# Side-chain swaps in a minibinder for a Hint domain

The target is a Hedgehog/Intein (Hint) domain-containing protein from Defluviimonas. The surface covered by the binder combined exposed strand edges, a hydrophobic patch between them and a rim rich in arginine.

Target sequence: MNDEHILSAVVEALSKSEAKAPPAPSKPERPRRSVEWTIGGFCDDARVTTSFGELPIQALRRRDPLRTVEGPLARVERVDRIQLDEAFLEQNPDAQPVRIQAGALGPNRPKTDVLVSPHQAVGVGQYGNDFRRARDLLDRPGVVRQPALGLSYYVFQCEAPATVEVEGLSIHVSP

Starting binder, 64 residues: QLLTRFYLDEGLPVEADLRDPAEAIREFREVVEEQGFPMEDLEFMREFFSGIRYIPEDSWDEDR

Predicted structure:
Amino acid sequence: MNDEHILSAVVEALSKSEAKAPPAPSKPERPRRSVEWTIGGFCDDARVTTSFGELPIQALRRRDPLRTVEGPLARVERVDRIQLDEAFLEQNPDAQPVRIQAGALGPNRPKTDVLVSPHQAVGVGQYGNDFRRARDLLDRPGVVRQPALGLSYYVFQCEAPATVEVEGLSIHVSP
Amino acid sequence: QLLTRFYLDEGLPVEADLRDPAEAIREFREVVEEQGFPMEDLEFMREFFSGIRYIPEDSWDEDR
């Protein structure tokens, strides 16, 4: 047995685990129930680019006209606020926000630090048109999971599909 | 619809709208009753929604 050292250590560990462990299930240990967080959104104070200036997302209302990459203004059709308390975030770390530091994704992308849902897709790349979820950007400098004591995610829809900006980050919105 | 996805004991994913947890629970209770899902799946869904609050737009501060 040319790998006796490694195999022996593995066999010993397995034997000890089996002998010392309480009756373990024969199946892999997985939660029988779980939740996948599939909600996007930005936290308070992220500013949305409107026809009349930069507006904090908590002040965004139905019918506000947003500037778009496509050119025509896109009117907000709906804004949803989802409030998550501390206990929820502790029990559901998949919902914890990502902080993206100013400039982490390129010049003025974002213009200032933002807290964003890990599910929120934002534009990256030289032109900000390569869309990636915030959780898929955690390997980059300046992009970190930042546990919160409680938060709100703001998600908005427009009357038609459009690309709008939040703190200089491009995002897709739809009806 | 603000949908999130539950993976439950029976293995099938269930999507629920965070904007109306009572409706989502009521609809899932019907599925539990019709298809014989464990009550623990319904209880898990109820516990999840206990820490989430959907804030209707008309309750927001009108000043801006």

The binder's first strand paired with target S34 to T38, and its third with target R81 to Q83. Its second helix lay over target V35, W37 and F88, while its tail reached target R61 and Y154. All structures and binding changes described here were computed, not measured. Each variant carried one or more swaps in the binder and was compared with the baseline, the best design up to that point.

## W60F

Predicted affinity rose with W60F, in the binder's tail. Phenylalanine lay against target R61, V79, R81 and Y154, just as tryptophan had. Binder E57 gained contact with target R61 and R62 and a hydrogen bond to the backbone of target V79, although binder L18 left target I82. The smaller ring may have let the tail settle closer. This variant became the baseline.

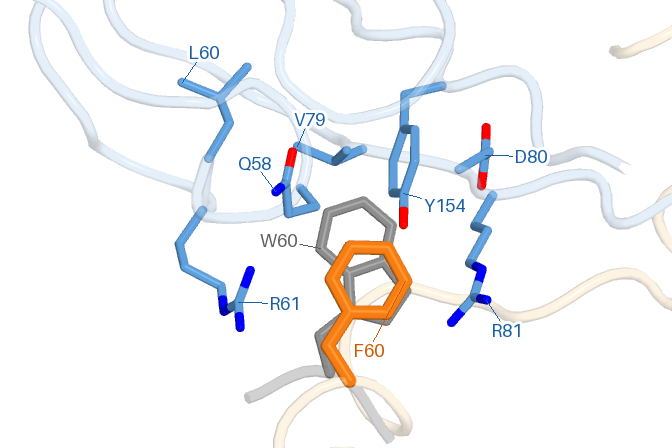
W60F near target R61, V79, R81 and Y154, with the old binder laid onto the new pose, the old side chain gray, the new one orange and target residues blue. Dashes in these pictures mark polar contacts in a single prediction; the text counts only contacts that most of the models share.

## R53K

R53K, in the third strand, left predicted binding about level. Lysine preserved the positive charge and the backbone pairing with target Q83, which needs no particular side chain. Binder E57 lost its bond to target V79, and the swap was not kept.

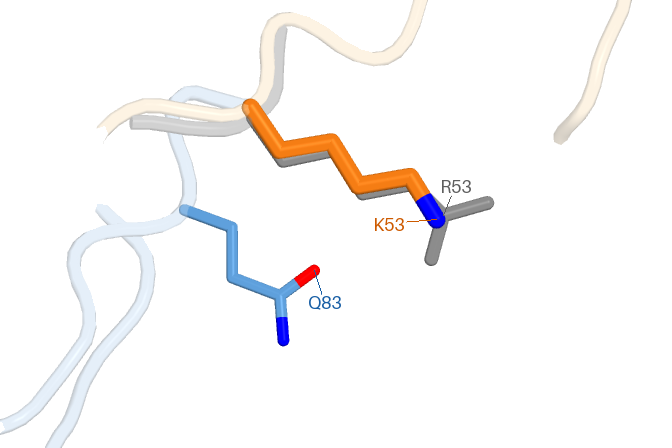
R53K beside target Q83.

## Y7H, E47L and G51K

The variant with Y7H, E47L and G51K was predicted to bind worse. In the first strand, histidine kept tyrosine's hydrogen bonds to target S34 and E36 but not its packing against the latter. In the second helix, L47 gave up a faint contact with target Q91. K51 reached target F88 and Q91 but lost glycine's backbone bond to target D85, and binder F48 withdrew from target W37 and N92. A disturbed helix end could explain the decline, so the baseline stood.

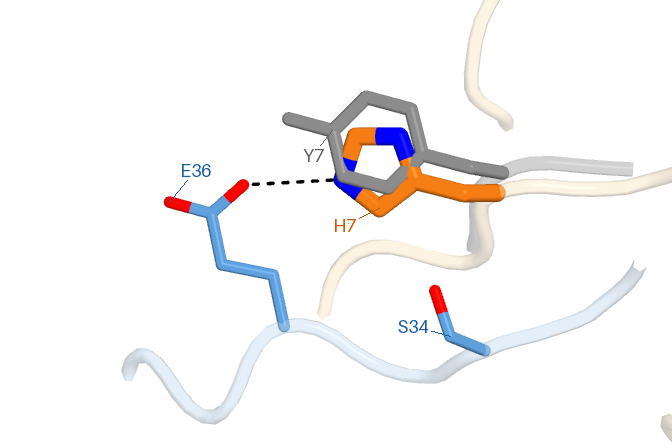
Y7H with target S34 and E36.

## L8K, E27A and D61Y

Predicted affinity fell sharply with L8K, E27A and D61Y, and the set was discarded. Binder L8 had only grazed target R32 and R33, E27 in the first helix had made no lasting contact, and D61 had brushed target R61. The variant could not be placed reliably on the target, leaving no new contacts to explain the loss.

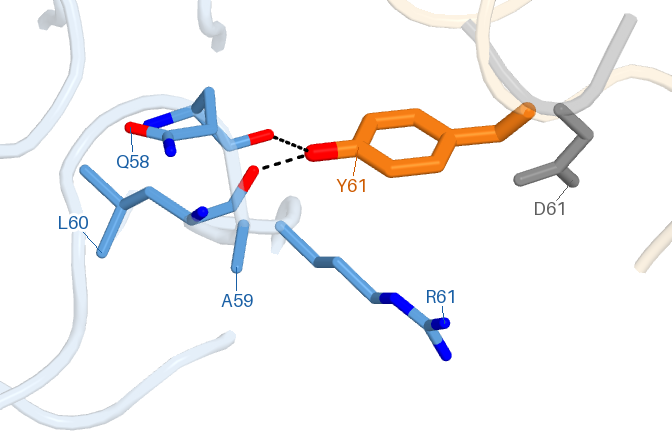
D61Y and target Q58, A59, L60 and R61.

## L3S, L18I and R53K

Together, L3S, L18I and R53K were predicted to improve binding. Binder positions 3 and 53 kept their backbone bonds to target T38 and Q83. In the loop at position 18, leucine had touched target W37 and I39, whereas isoleucine touched I39 and I82. Binder L2 also reached target I39, while binder R19 and Y54 lost packing against target R78 and I82, respectively. Since R53K alone had been neutral, the gain probably involved one or both of the other swaps. All three entered the baseline.

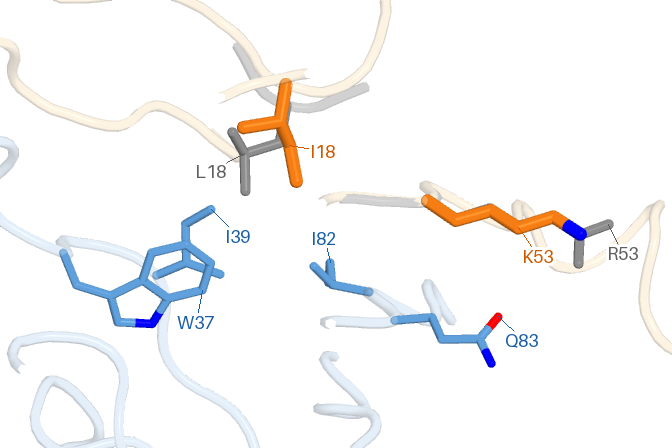
L18I and R53K with target W37, I39, I82 and Q83.

## L12Q, V14G and I52M

The modelled interface deteriorated with L12Q, V14G and I52M. Q12 still met target K16, and G14 came faintly against target A13. In the third strand, M52 added target I82 to isoleucine's partners, L84 and F88, while binder L2 lost target I39. Glycine may have loosened the binder's second strand, as it favors strands far less than valine does, but no swap was isolated. None was retained.

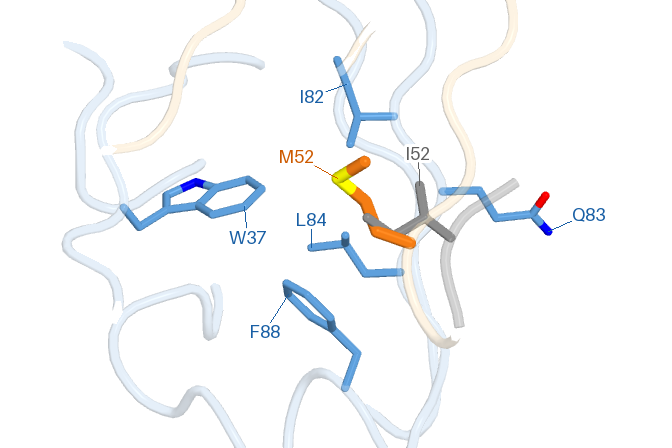
I52M among target W37, I82, L84 and F88.

## D41N, I52L and R64Y

Predicted affinity held steady with D41N, I52L and R64Y. In the second helix, N41 replaced a salt bridge to target R33 with a hydrogen bond. L52 extended its hydrophobic contacts to target W37 and I82. At the binder's terminus, tyrosine lost arginine's hold on target A59, R61 and D64. Gains and losses may have cancelled, and the baseline remained.

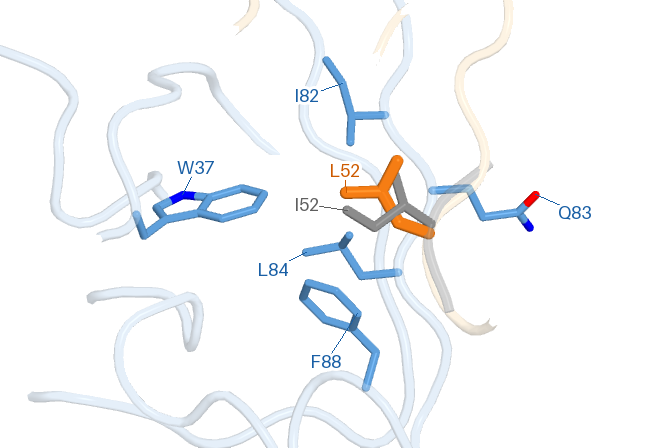
I52L among target W37, I82, L84 and F88.

## R5K and F44V

Pairing R5K with F44V made little difference to predicted binding. K5 kept the backbone pairing with target E36 and lay along E36 and T38, but lost arginine's salt bridge. In the second helix, valine reached only target R33, where phenylalanine had also covered S34 and V35. Binder D9 lost its bridge to target R33 as well. These side-chain contacts appeared dispensable here, though neither swap was adopted.

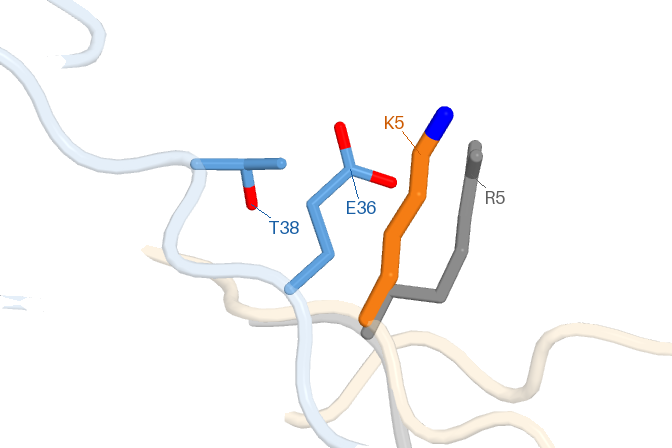
R5K beside target E36 and T38.

## S3R and A24P

S3R with A24P was predicted to bind much worse and was dropped. R3 retained the backbone bond to target T38, P24 lost a marginal contact with target I6, and binder L2 left target I39. Such small changes hardly explain the result. Proline lacks a backbone amide hydrogen and may have disrupted the binder's first helix.

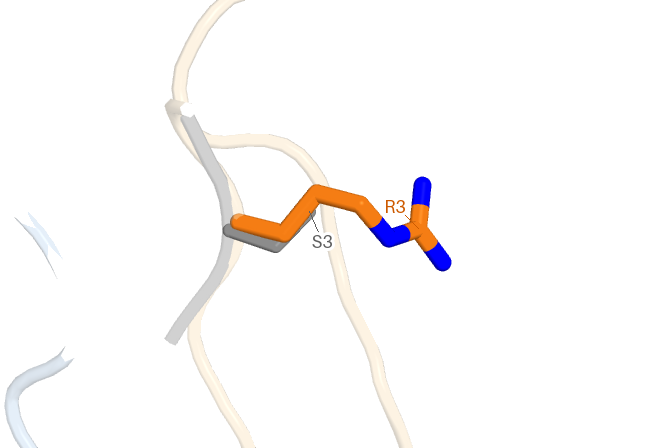
S3R, with no target residue close enough to be drawn.

## I18T, E40M and F44Y

A large fall in predicted affinity followed I18T, E40M and F44Y. T18 kept target I39 but lost I82, and Y44 kept target R33 and S34 but lost V35. M40, like glutamate before it, only skimmed target R33. The binder also shifted on the target. Bringing hydroxyl groups to hydrophobic surfaces may have been costly; lost contact with V35 seems insufficient, since the F44V variant had tolerated that. The baseline was unchanged.

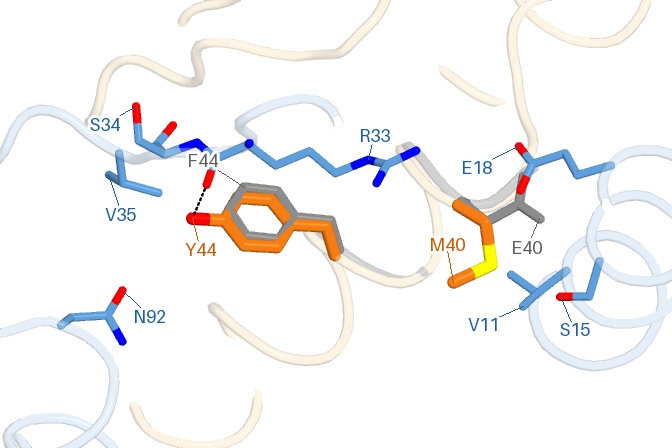
F44Y and E40M near target R33, S34 and V35, with the old binder laid onto the new pose.

## R19M, I55L and R64N

The combination of R19M, I55L and R64N was predicted to impair binding and was set aside. M19 removed a positive charge close to target R78, and L55 preserved the strand pairing and packing with target R81. N64 lost the terminal contacts with target A59, R61 and D64, while binder D61 traded its backbone bond to target R61 for a salt bridge. The R64Y variant had lost the same terminal contacts without a net penalty, so the cause remained unclear.

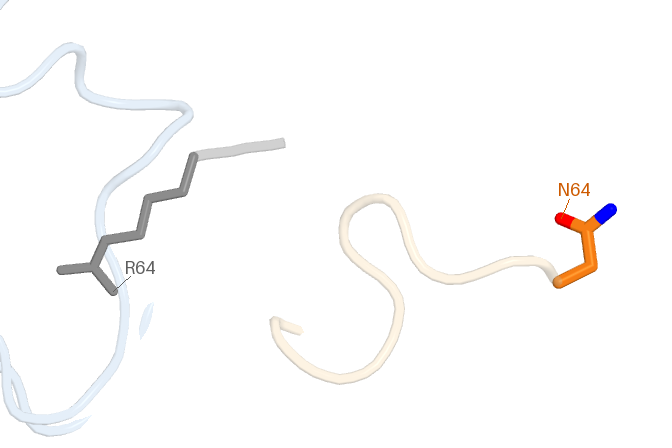
R64N, with the old binder laid onto the new pose and no target residue close enough to be drawn.

## L12I

With L12I, the modelled interface neither improved nor deteriorated appreciably. This loop residue lost its contact with target K16, which suggested that the contact mattered little. Leucine stayed.

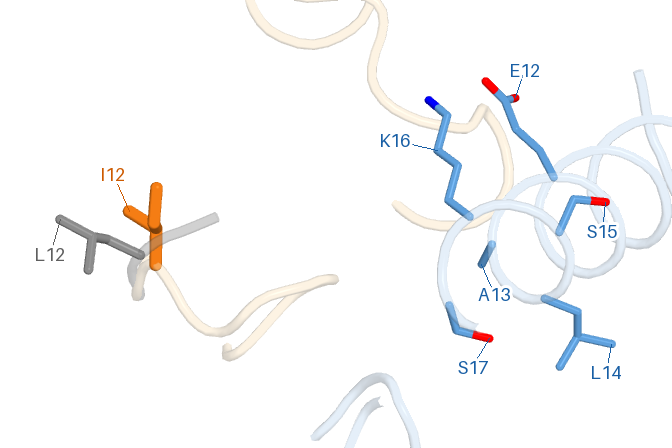
L12I near target residues E12 to S17, including K16.

## T4V and F37L

The variant carrying T4V and F37L was predicted to bind better. In the first strand, threonine had touched target W37 and I39, and valine added V35. Valine has threonine's branched shape with a methyl in place of the hydroxyl, which plausibly suited this hydrophobic patch. Binder loop residue L37 lost phenylalanine's contact with target L14. The swaps were not tested separately, and both passed into the baseline.

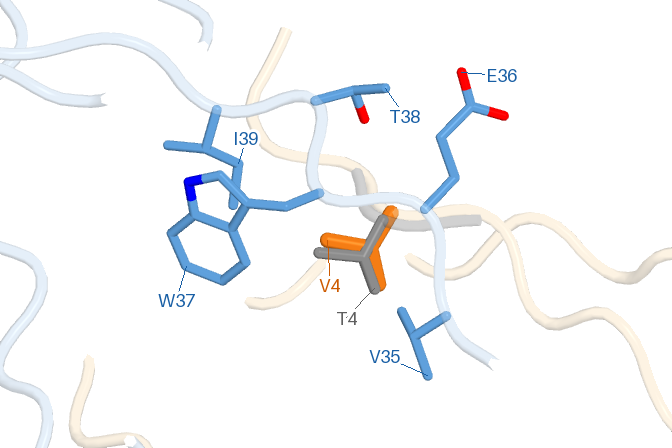
T4V against the target stretch from V35 to I39, including W37.

## I55S

I55S had no clear effect on predicted affinity and was not kept. Serine gave up isoleucine's packing against target R81 and Q83 but maintained the backbone pairing with R81, and binder K53 moved against target Q83. The main chain seemed to be the more important part of this residue.

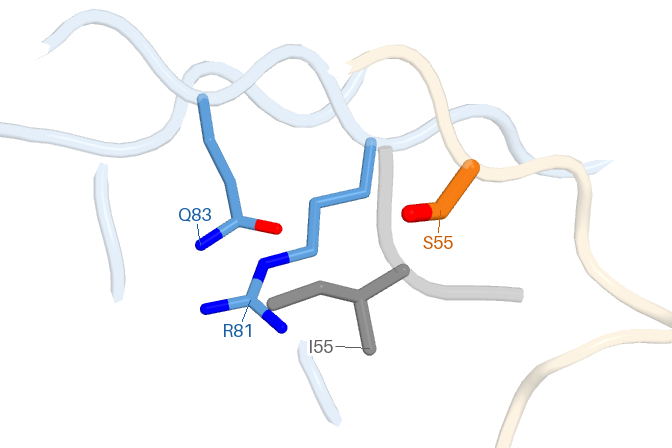
I55S beside target R81 and Q83.

## A22E, G51P and I55S

A22E, G51P and I55S together were predicted to bind about as well as the baseline, which stayed in place. Binder position 22, in the first helix, remained clear of the target, and S55 behaved as before. P51 exchanged the backbone bond to target D85 for contact with target F88. Losing that bond was therefore unlikely to be the whole explanation for the earlier G51K variant.

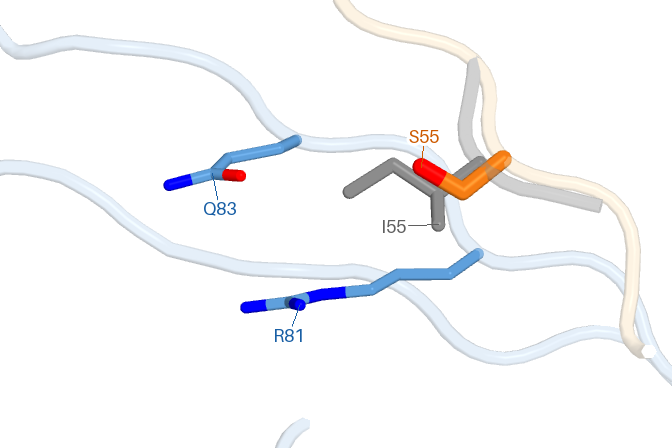
I55S in this combination, with target R81 and Q83.

## I18F, G51K and D61Y

The modelled interface deteriorated severely with I18F, G51K and D61Y. F18 added target W37 to its contacts with I39 and I82, but binder F48 lost that tryptophan. K51 again bonded to target Q91 instead of D85. Y61 lost the backbone bond to target R61, and binder E57 loosened from target R61 and R62. Bulkier side chains may have unsettled both helix and tail, though their separate effects were unknown. None was carried forward.

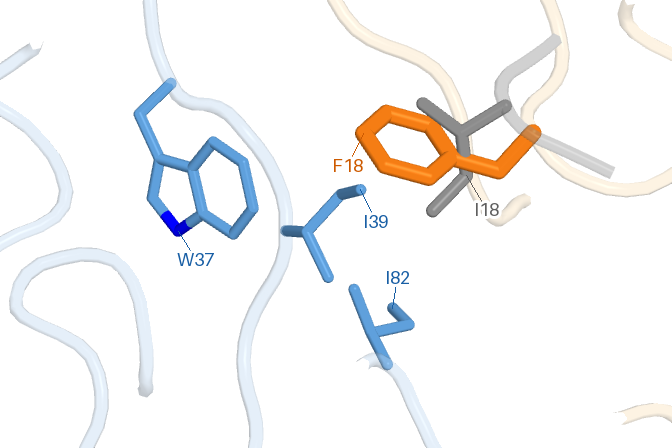
I18F against target W37, I39 and I82.

## Y7Q, D9E and V32I

Y7Q, D9E and V32I left predicted affinity essentially where it was. Q7 kept the backbone pairing with target S34 but lost the hydrogen bond to target E36. In the following loop, E9 lost the salt bridge to target R33, kept that to R32 and added backbone pairing with R32. Binder I32, in the first helix, stayed away from the target. The exchanges apparently balanced, and the baseline held.

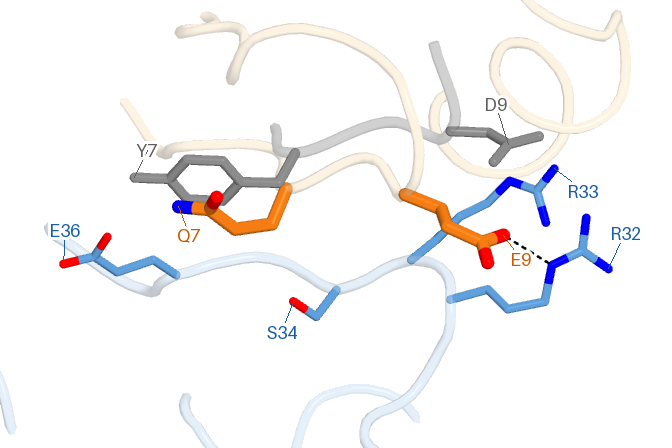
Y7Q and D9E with target R32, R33, S34 and E36.

## D9E and E10D

No appreciable change in binding was predicted for D9E with E10D. This time E9 bridged both target R32 and R33 as well as pairing with the R32 backbone, while binder position 10 remained out of contact. Either acid seemed to suit these arginines, and the swaps were not adopted.

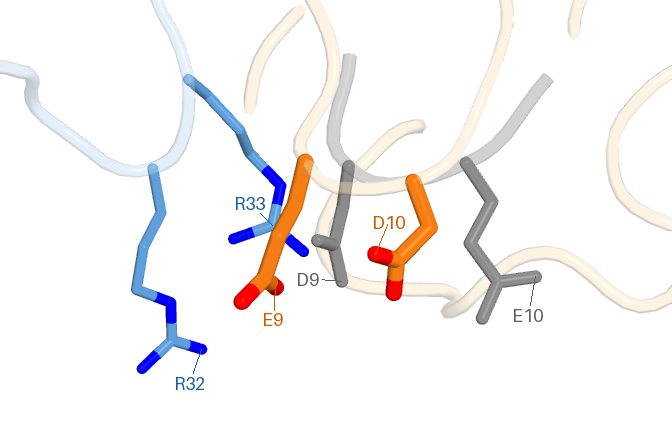
D9E and E10D near target R32 and R33.

## D61E

Predicted affinity barely moved with D61E, so aspartate was retained. Glutamate preserved the negative charge but lost the backbone bond to target R61. That bond thus seemed unlikely to account for the steep declines of the D61Y variants.

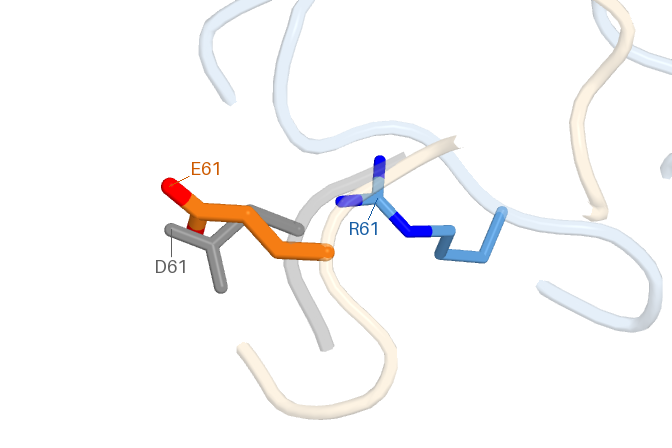
D61E beside target R61.

## The resulting design

The best design combined L3S, T4V, L18I, F37L, R53K and W60F. It was predicted to bind far better than the starting binder, with a confidently modelled interface.

Final sequence: QLSVRFYLDEGLPVEADIRDPAEAIREFREVVEEQGLPMEDLEFMREFFSGIKYIPEDSFDEDR

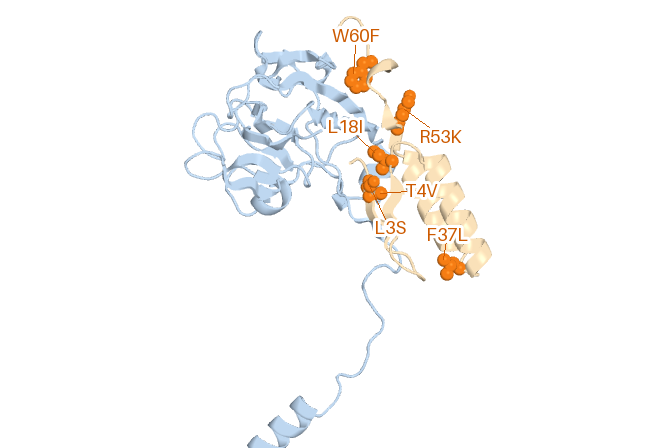
The whole final complex, with the target pale blue, the binder pale orange and side chains that differ from the start as orange spheres.

## What the target wants from a binder

The predictions favored a binder that paired with both strand edges: binder positions 3, 5 and 7 with target T38, E36 and S34, and positions 53 and 55 with target Q83 and R81. These bonds used the backbone, and several side chains were tolerated.

Between the strands, they favored hydrophobic residues over target V35, W37, I39, I82, L84 and F88. Binder V4 and I18, each introduced with other swaps, served here alongside the untested L2, F6 and F48 and an aliphatic residue at 52. The only gain traced to a single swap came from phenylalanine at binder position 60, against target R61, V79, R81 and Y154. At the rim, either acid at binder position 9 suited target R32 and R33, and either was tolerated at 61.

The predictions argued against lysine at binder position 51, tyrosine at 61, hydroxyl groups at 18 and 44, proline within the first helix and glycine within the second strand. Each appeared only in combinations, so each is a suspect rather than an established cause.